The starting design was a 73-residue minibinder of three helices, which lay with its second helix along a protein annotated as a dimethyladenosine transferase from Actinomycetota. All the structures and effects described here come from computed models judged at the interface, not from measurements.

Target sequence: MGDDNTDTPADSSGSNGAAEAGDERVERRLRFVAAEPQAIFDLLADPSKHSLIDGSGTVVGSNADLPVRLELGTKFSMSMKMGVPYKMTNEVVEFEEPTLIAWRHLGGHIWRYRLRAVDGGTEVTEEFDWRPSRAKTLLRMTGTPKKNAKSLDATLDRLAAHFATE

Starting design: GEEEKKKRFKKLVENFQKYILEKKPDENEINFYFYLLDLLVLYAIDAGVPAEEKKKIVKEIKKRIYEVVKEAQ

Here is the predicted structure of the unmutated complex.
């Protein structure tokens, strides 16, 4: 595993959910959700609700010490069990209610949600931003970003389904 | 194929063990290295590595991480 920190400036304008050439280290997916931005933001800002929409299948439940609601700088942990059980710590690094919430994983990558009001609901963009990852070489070699892109679609589908039944 | 993925997995394990020795993680880094190990396990599952082999490698790498962390104390 090397210390490859090759940075590629990203300037994305993609509309179909496929990775764009300028965003090699950002996986991004977009979905219409039939709810107001504030309602979606409230769900995202409640870490106890993250397992409801988790498209990866790796979140096993809420930690007993989870904060009631996320704010800028909030640190929160999730119990993870995929192969090696461990405590995964996140920190909220971007927070503009009700349009933007993002948290940095202990591995350095950022999970980000952008919410833009549109006719009849919200255009939700979910990003796996691994430009600041401390594990870029291993992520690249294992193909994890492509697997995470499928998880983004699954999470957005679950999010949309959640609000469609209300 | 599956055979190629298994060969790649073995190479990744070797490279990860060398990486641990080069970086000499301390106690503050231990969860980060467990995160990296979890990425390797995800790859091993995708590659069809037998469960017994995965358990052995996880045990060996965890031991290596603890040993290096202890030496940094």
């Amino acid at each position: 595993m090397g210390d490859d920190n090759t940075d590629t400036p990203a300037d994305s304008s993609g509309s179909n959910g496929a990775a764009e050439a300028g965003d090699e280290r950002v996986e991004r997916r977009l979905r219409f959700v039939a709810a107001e931005p504030q309602a979606i933001f409230d769900l995202l800002a409640d870490p106890s609700k993250h397992s409801l929409i988790d498209g990866s299948g790796t979140v096993v439940g809420s930690n007993a010490d989870l904060p009631v609601r996320l704010e800028l700088g909030t640190k929160f942990s999730m119990s993870m069990k995929m192969g090696v059980p461990y405590k995964m710590t996140n920190e909220v690094v971007e927070f503009e209610e009700p349009t933007l919430i993002a948290w940095r994983h202990l591995g350095g990558h950022i999970w980000r949600y952008r919410l833009r009001a549109v006719d009849g609901g919200t255009e939700v963009t979910e990003e796996f931003d691994w430009r600041p990852s401390r594990a870029k070489t291993l992520l690249r070699m294992t193909g994890t970003p492509k697997k995470n892109a499928k998880s983004l679609d699954a999470t957005l589908d679950r999010l949309a389904a959640h609000f469609a039944t209300e | 194929g599956e055979e190629e993925k298994k060969k790649r997995f073995k190479k990744l394990v070797e490279n990860f063990q060398k990486y641990i020795l080069e970086k000499k993680p301390d106690e503050n880094e231990i969860n980060f290295y467990f995160y990296l190990l979890d990425l390797l396990v995800l790859y091993a599952i995708d590659a069809g590595v037998p469960a017994e082999e995965k358990k052995k490698i996880v045990k060996e790498i965890k031991k290596r991480i603890y040993e290096v962390v202890k030496e940094a104390q």

Along helix 2, the binder's E29 formed a salt bridge with the target's R134, while F32, Y35, D38 and L42 rested on the target's strands and loops. The binder's L36, L39 and Y43 faced a target helix carrying L138, L139 and T142. From helix 1, R8 and L12 met the target's M141, and Y19 reached M1 at the target's N-terminus.

Round 1 tried L36E, replacing a helix 2 leucine that leaned on the target's L138. Introducing it raised the binder's predicted affinity. The glutamate kept that contact and added the target's A135, while the binder's F32, Y35 and L39 gained the target's A135, H109 and T144, respectively. The benefit may have come from a closer fit of the whole helix, since the new charge found no salt bridge. This design became the incumbent, the best so far.

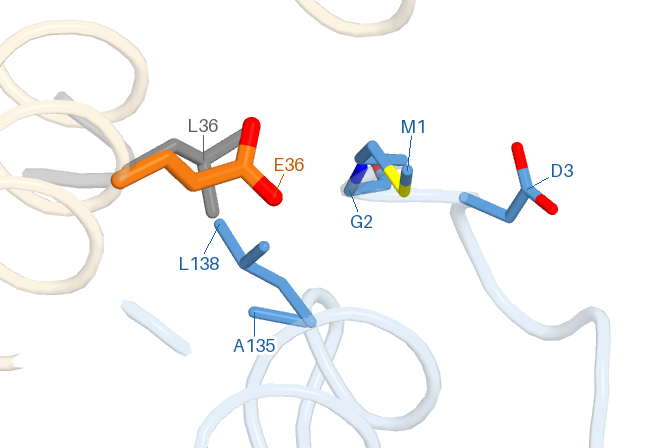
L36E, with the old side chain in gray, the new one in orange and target residues, including A135 and L138, in blue. Only one of the repeated predictions is pictured each time, with dashes for its possible hydrogen bonds; the description keeps to bonds found in a majority of the models.

Round 2 tried L39F, where the leucine nestled among the target's L138, L139 and T144. The model suggested that this severely hindered recognition of the target. No reliable bound arrangement emerged, so there were no new contacts to inspect. A rigid aromatic ring may fit poorly in a space that suits leucine. The incumbent stayed.

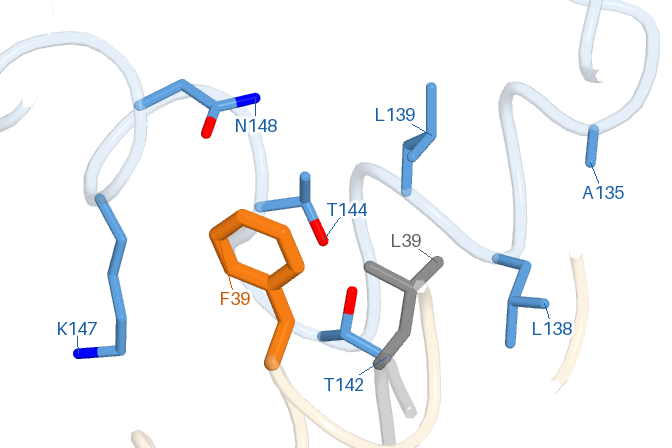
L39F among the target's L138, L139, T142 and T144.

In round 3, F32D replaced a helix 2 ring lying across the target's loop residues L106, G107, R134 and A135. Under this variant, the interaction was predicted to be strongly disfavoured. The binder could no longer be placed with confidence, plausibly because a short, charged aspartate cannot cover that surface and is costly to shield from water. The mutation was dropped.

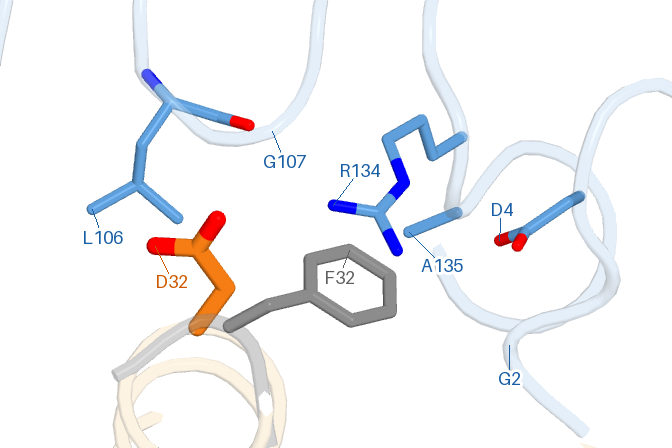
F32D laid onto the earlier design's pose, near the target's L106, G107, R134 and A135.

Round 4 brought L42S, at a helix 2 leucine that touched the target's loop residue M82. Introducing serine raised the predicted affinity. Its hydroxyl formed a hydrogen bond to the target's K147, while the binder's D38 and V41 lost their contacts with the target's G83. With a lysine within reach, a small polar group apparently served better than a hydrophobic one. L42S joined L36E in the incumbent.

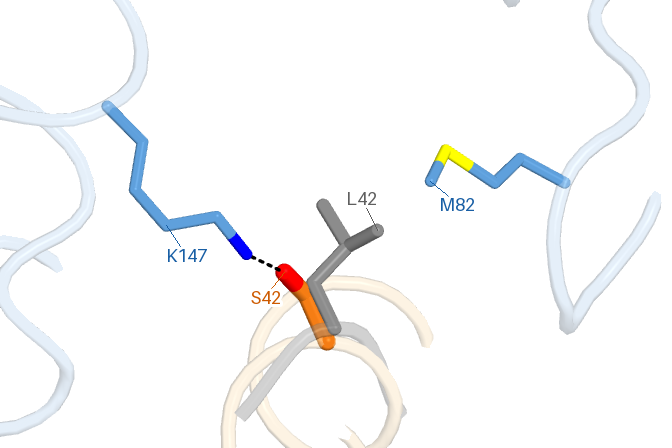
L42S with the target's M82 and K147.

Round 5 tested Y19F in helix 1, where the tyrosine rested on the target's M1 and hydrogen-bonded to its backbone at G2. The model suggested that the mutation greatly hindered recognition. It gave no trustworthy picture of the complex. Phenylalanine lacks only the hydroxyl, which makes the hydrogen bond a tempting explanation, but chain ends are often mobile and the cause remained uncertain. Y19 was retained.

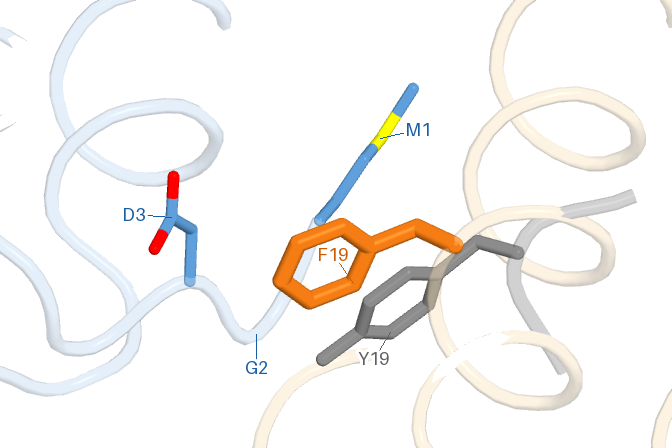
Y19F laid onto the earlier design's pose, beside the target's M1, G2 and D3.

Round 6 reversed the first mutation with E36L. By now the glutamate touched the target's A135 and L138 and hydrogen-bonded to its backbone at G2. Under this variant, the predicted interaction was essentially unaffected. Leucine kept only the target's L138, and the binder's F32 lost the target's A135. Glutamate's earlier advantage thus seemed to depend on the surrounding sequence, which now included S42. The incumbent kept E36.

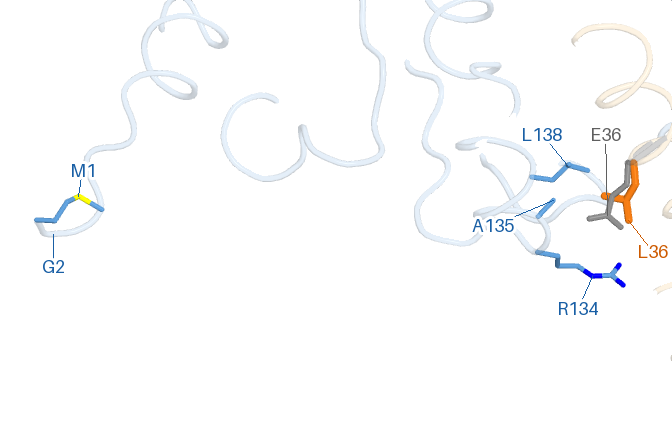
E36L near the target's G2, A135 and L138.

Round 7 combined F32Y, E36L, D38N and A72N. Beforehand, F32 covered the target's L106, G107, R134 and A135, E36 met its G2, A135 and L138, and D38 touched its M82. The binder's A72, in helix 3, had no lasting contact. Introducing these together raised the predicted affinity.

Y32 still covered the target's L106, G107 and R134, and L36 held its L138. N38 lay against the target's V84 and hydrogen-bonded to that residue's backbone, while N72 stayed off the interface. The binder's K62 also reached V84, and Y35 lost the target's G107. Asparagine can donate a hydrogen bond as well as accept one, which may suit an exposed loop backbone, but no single mutation could be credited. All four were carried forward with L42S.

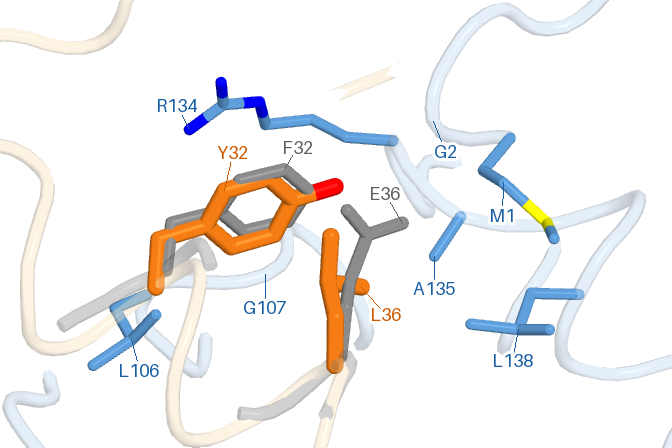
F32Y and E36L with the target's L106, G107, R134, A135 and L138.

Round 8 tried D46W, at a helix 2 aspartate that formed a salt bridge with the target's K147. The model suggested that this hindered recognition. Tryptophan lay against the same lysine, and the binder's F16 lost the target's M1. Nonpolar contact was probably a poor trade for a pair of opposite charges, and D46 stayed.

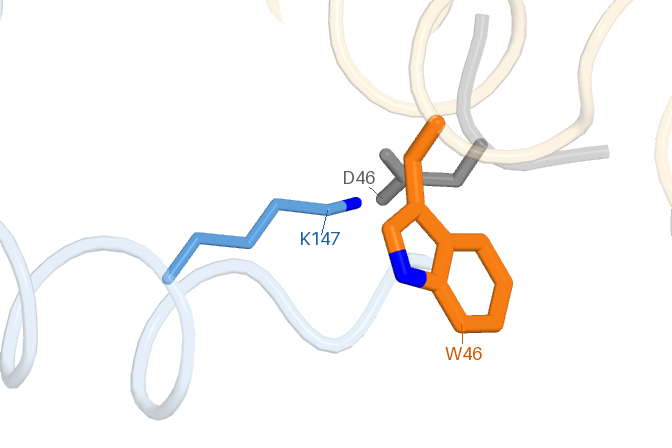
D46W beside the target's K147.

In round 9, Y32I replaced the ring covering the target's L106, G107 and R134. Under this variant, the interaction was predicted to be heavily disfavoured. Isoleucine reached L106 and R134 but missed G107. In the binder's helix 1, R8 lost its hydrogen bond to the backbone of the target's M141, and F16 and Y19 left the target's M1. Together with F32D, this suggested a need for a broad, flat ring that hydrophobicity alone could not meet. The incumbent stood.

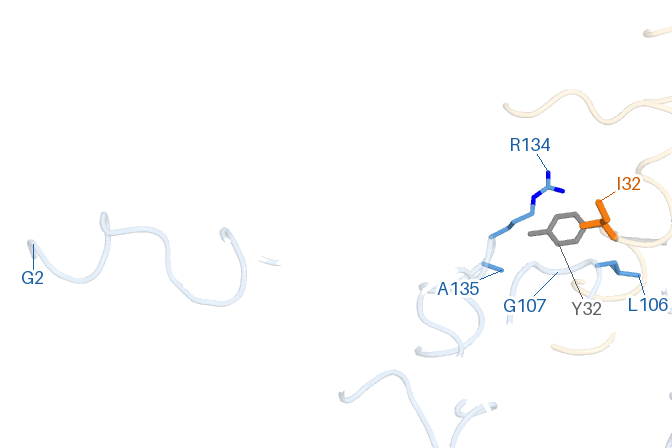
Y32I with the target's L106, G107 and R134.

Round 10 tested L39Q, again at the leucine set among the target's L138, L139 and T144. Introducing glutamine sharply lowered the predicted affinity. Of those partners, only T144 remained. The binder's F16 and Y19 left the target's M1, and V58 left its V84, although new contacts formed with the target's A135 and L138. A polar amide probably suited the target's leucines poorly. Alongside L39F, this pointed to a site selective for both shape and nonpolar character, and L39 was kept.

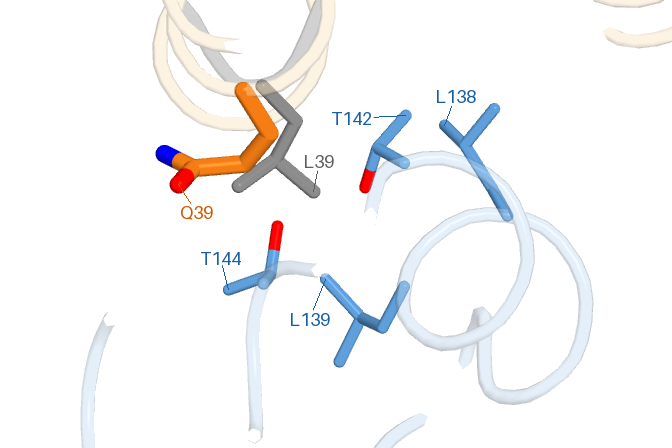
L39Q among the target's L138, L139, T142 and T144.

Round 11 tried N38Y, where the asparagine touched the target's V84 and hydrogen-bonded to its backbone. The model suggested little effect on recognition. Tyrosine hydrogen-bonded to the target's T58 and settled against its M80, M82 and Y86. The binder also gained contacts with the target's P85 but lost some with its M1 and H109. The gains and losses may have cancelled out, and the incumbent kept N38.

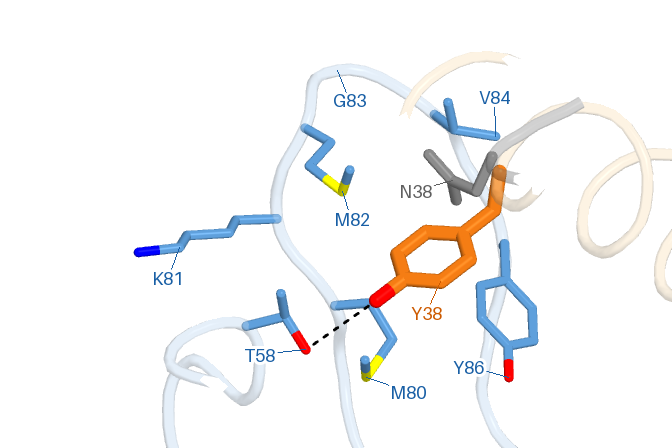
N38Y with the target's T58, M80, M82, V84 and Y86.

Round 12 combined Y32I, L39F, S42D and Y43N along helix 2. Y32 had covered the target's L106, G107 and R134, and L39 its L138, L139 and T144. S42 had hydrogen-bonded to the target's K147, and Y43 had rested on its T142. Under this variant, the predicted interaction was strongly disfavoured.

The binder shifted, with helix 1 trading contacts at the target's M1 for others at its T137, L138 and M141. I32 missed the target's G107, and F39 left the target's leucines, touching only T142 and T144. D42 merely grazed the target's K147, while N43 hydrogen-bonded to the target's backbone at T142. Y32I and L39F had each fared badly alone and probably contributed, so the other mutations could not be judged. None was kept.

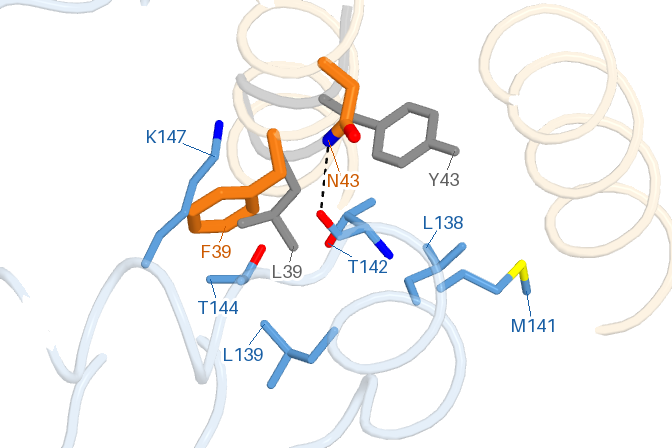
L39F and Y43N near the target's L138, L139, T142 and T144.

Round 13 brought Y35V, at a helix 2 tyrosine spanning the target's strand residues Y86, H105 and H109. Introducing valine greatly lowered the predicted affinity. It kept Y86 and H105 but fell short of H109. The binder's F34 also lost the target's Y86, and F16 and Y19 lost its M1. Valine was probably too small to fill the space against these strands, and Y35 remained.

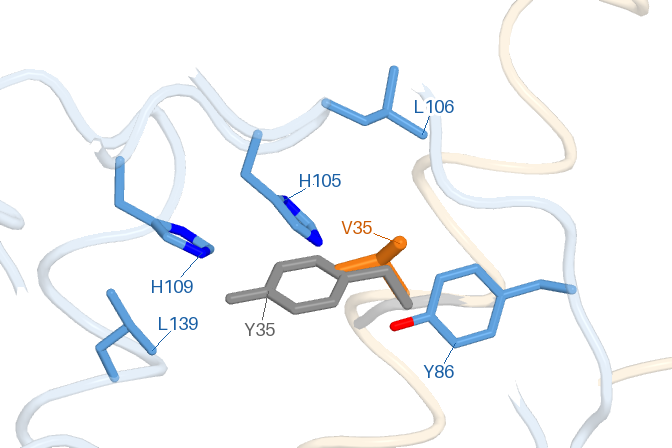
Y35V facing the target's Y86, H105 and H109.

Round 14 changed all three helices with Y19W, N31I, D46W and V58Y. Y19 had touched the target's M1, N31 had hydrogen-bonded to its backbone at K87, D46 had paired with its K147, and V58 had leaned on its V84. The model suggested that the combination severely hindered recognition. No dependable complex was found. Added bulk and lost polar groups could both have mattered, but only D46W had been tried alone, so the blame could not be divided. The incumbent was unchanged.

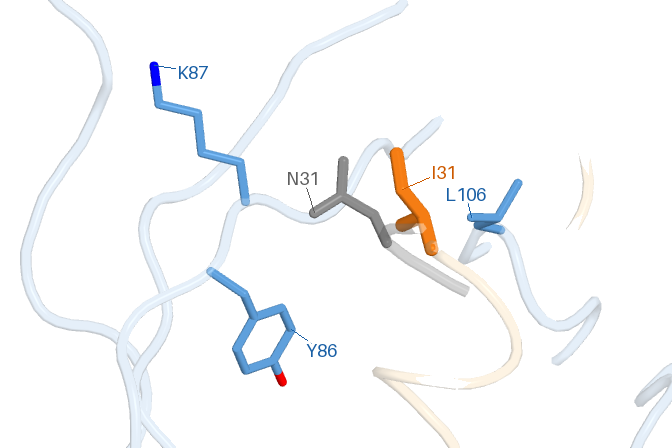
N31I beside the target's Y86, K87 and L106.

Round 15 tried R8K in helix 1, where arginine lay against the target's M141 and hydrogen-bonded to its backbone. Under this variant, the interaction was predicted to be largely unaffected. Lysine made the same contacts, though the binder's F16 lost the target's M1. Either long, positive side chain seemed able to do the job, and R8 stayed.

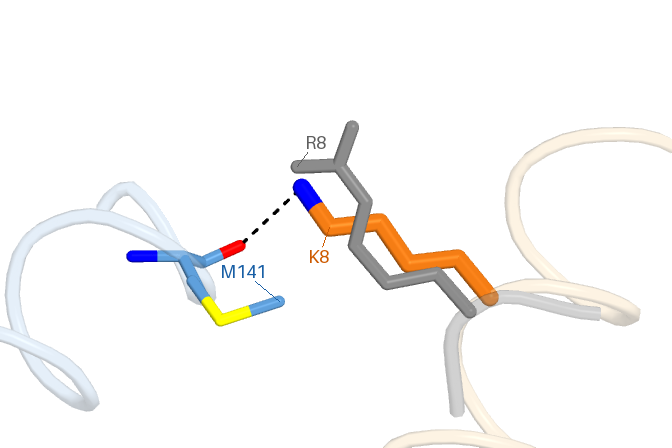
R8K with the target's M141.

Round 16 tested Y19H, at the helix 1 tyrosine resting on the target's M1. Introducing histidine kept the predicted affinity about the same. It made no lasting contact, and the binder's F16 and V58 lost the target's M1 and V84, respectively. Contact from position 19 therefore looked dispensable in this design. The contacts did not explain why Y19F had cost so much in an earlier one. The incumbent kept Y19.

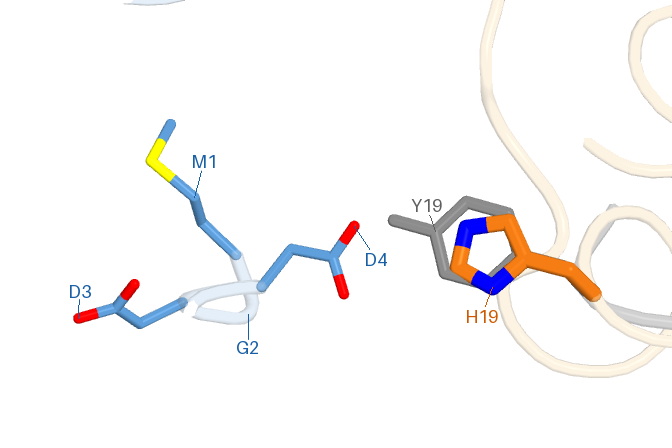
Y19H near the target's M1, G2, D3 and D4.

The best design overall was the one from round 7, which was predicted to bind far better than the start and had a confidently modelled interface. It carried F32Y, D38N, L42S and A72N, with position 36 back at leucine.

Final design: GEEEKKKRFKKLVENFQKYILEKKPDENEINYYFYLLNLLVSYAIDAGVPAEEKKKIVKEIKKRIYEVVKENQ

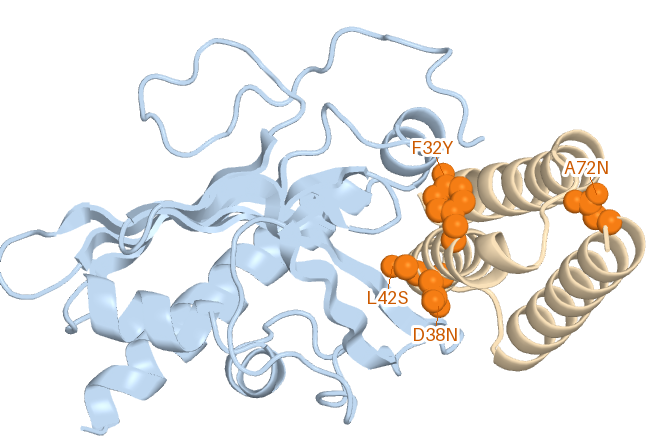
The whole final complex, with the target in pale blue, the binder in pale orange and the side chains that differ from the start as orange spheres.

Against this target, the predictions favoured an interface carried by binder positions 32, 35 and 39 on helix 2. They called for phenylalanine or tyrosine at 32 over the target's L106, G107 and R134, a large ring such as tyrosine at 35 against its Y86, H105 and H109, and leucine at 39 beside its L138 and L139. Near the target's K147 they preferred polar partners, with serine at binder position 42 and aspartate at 46.

There was more freedom elsewhere in the binder: arginine or lysine at 8, leucine or glutamate at 36, asparagine or tyrosine at 38, and tyrosine or histidine at 19, where phenylalanine warranted caution. Above all, the predictions argued against swapping the rings at 32 and 35 for smaller side chains, putting an aromatic or polar residue at 39, and giving up the salt bridge at 46 for bulk.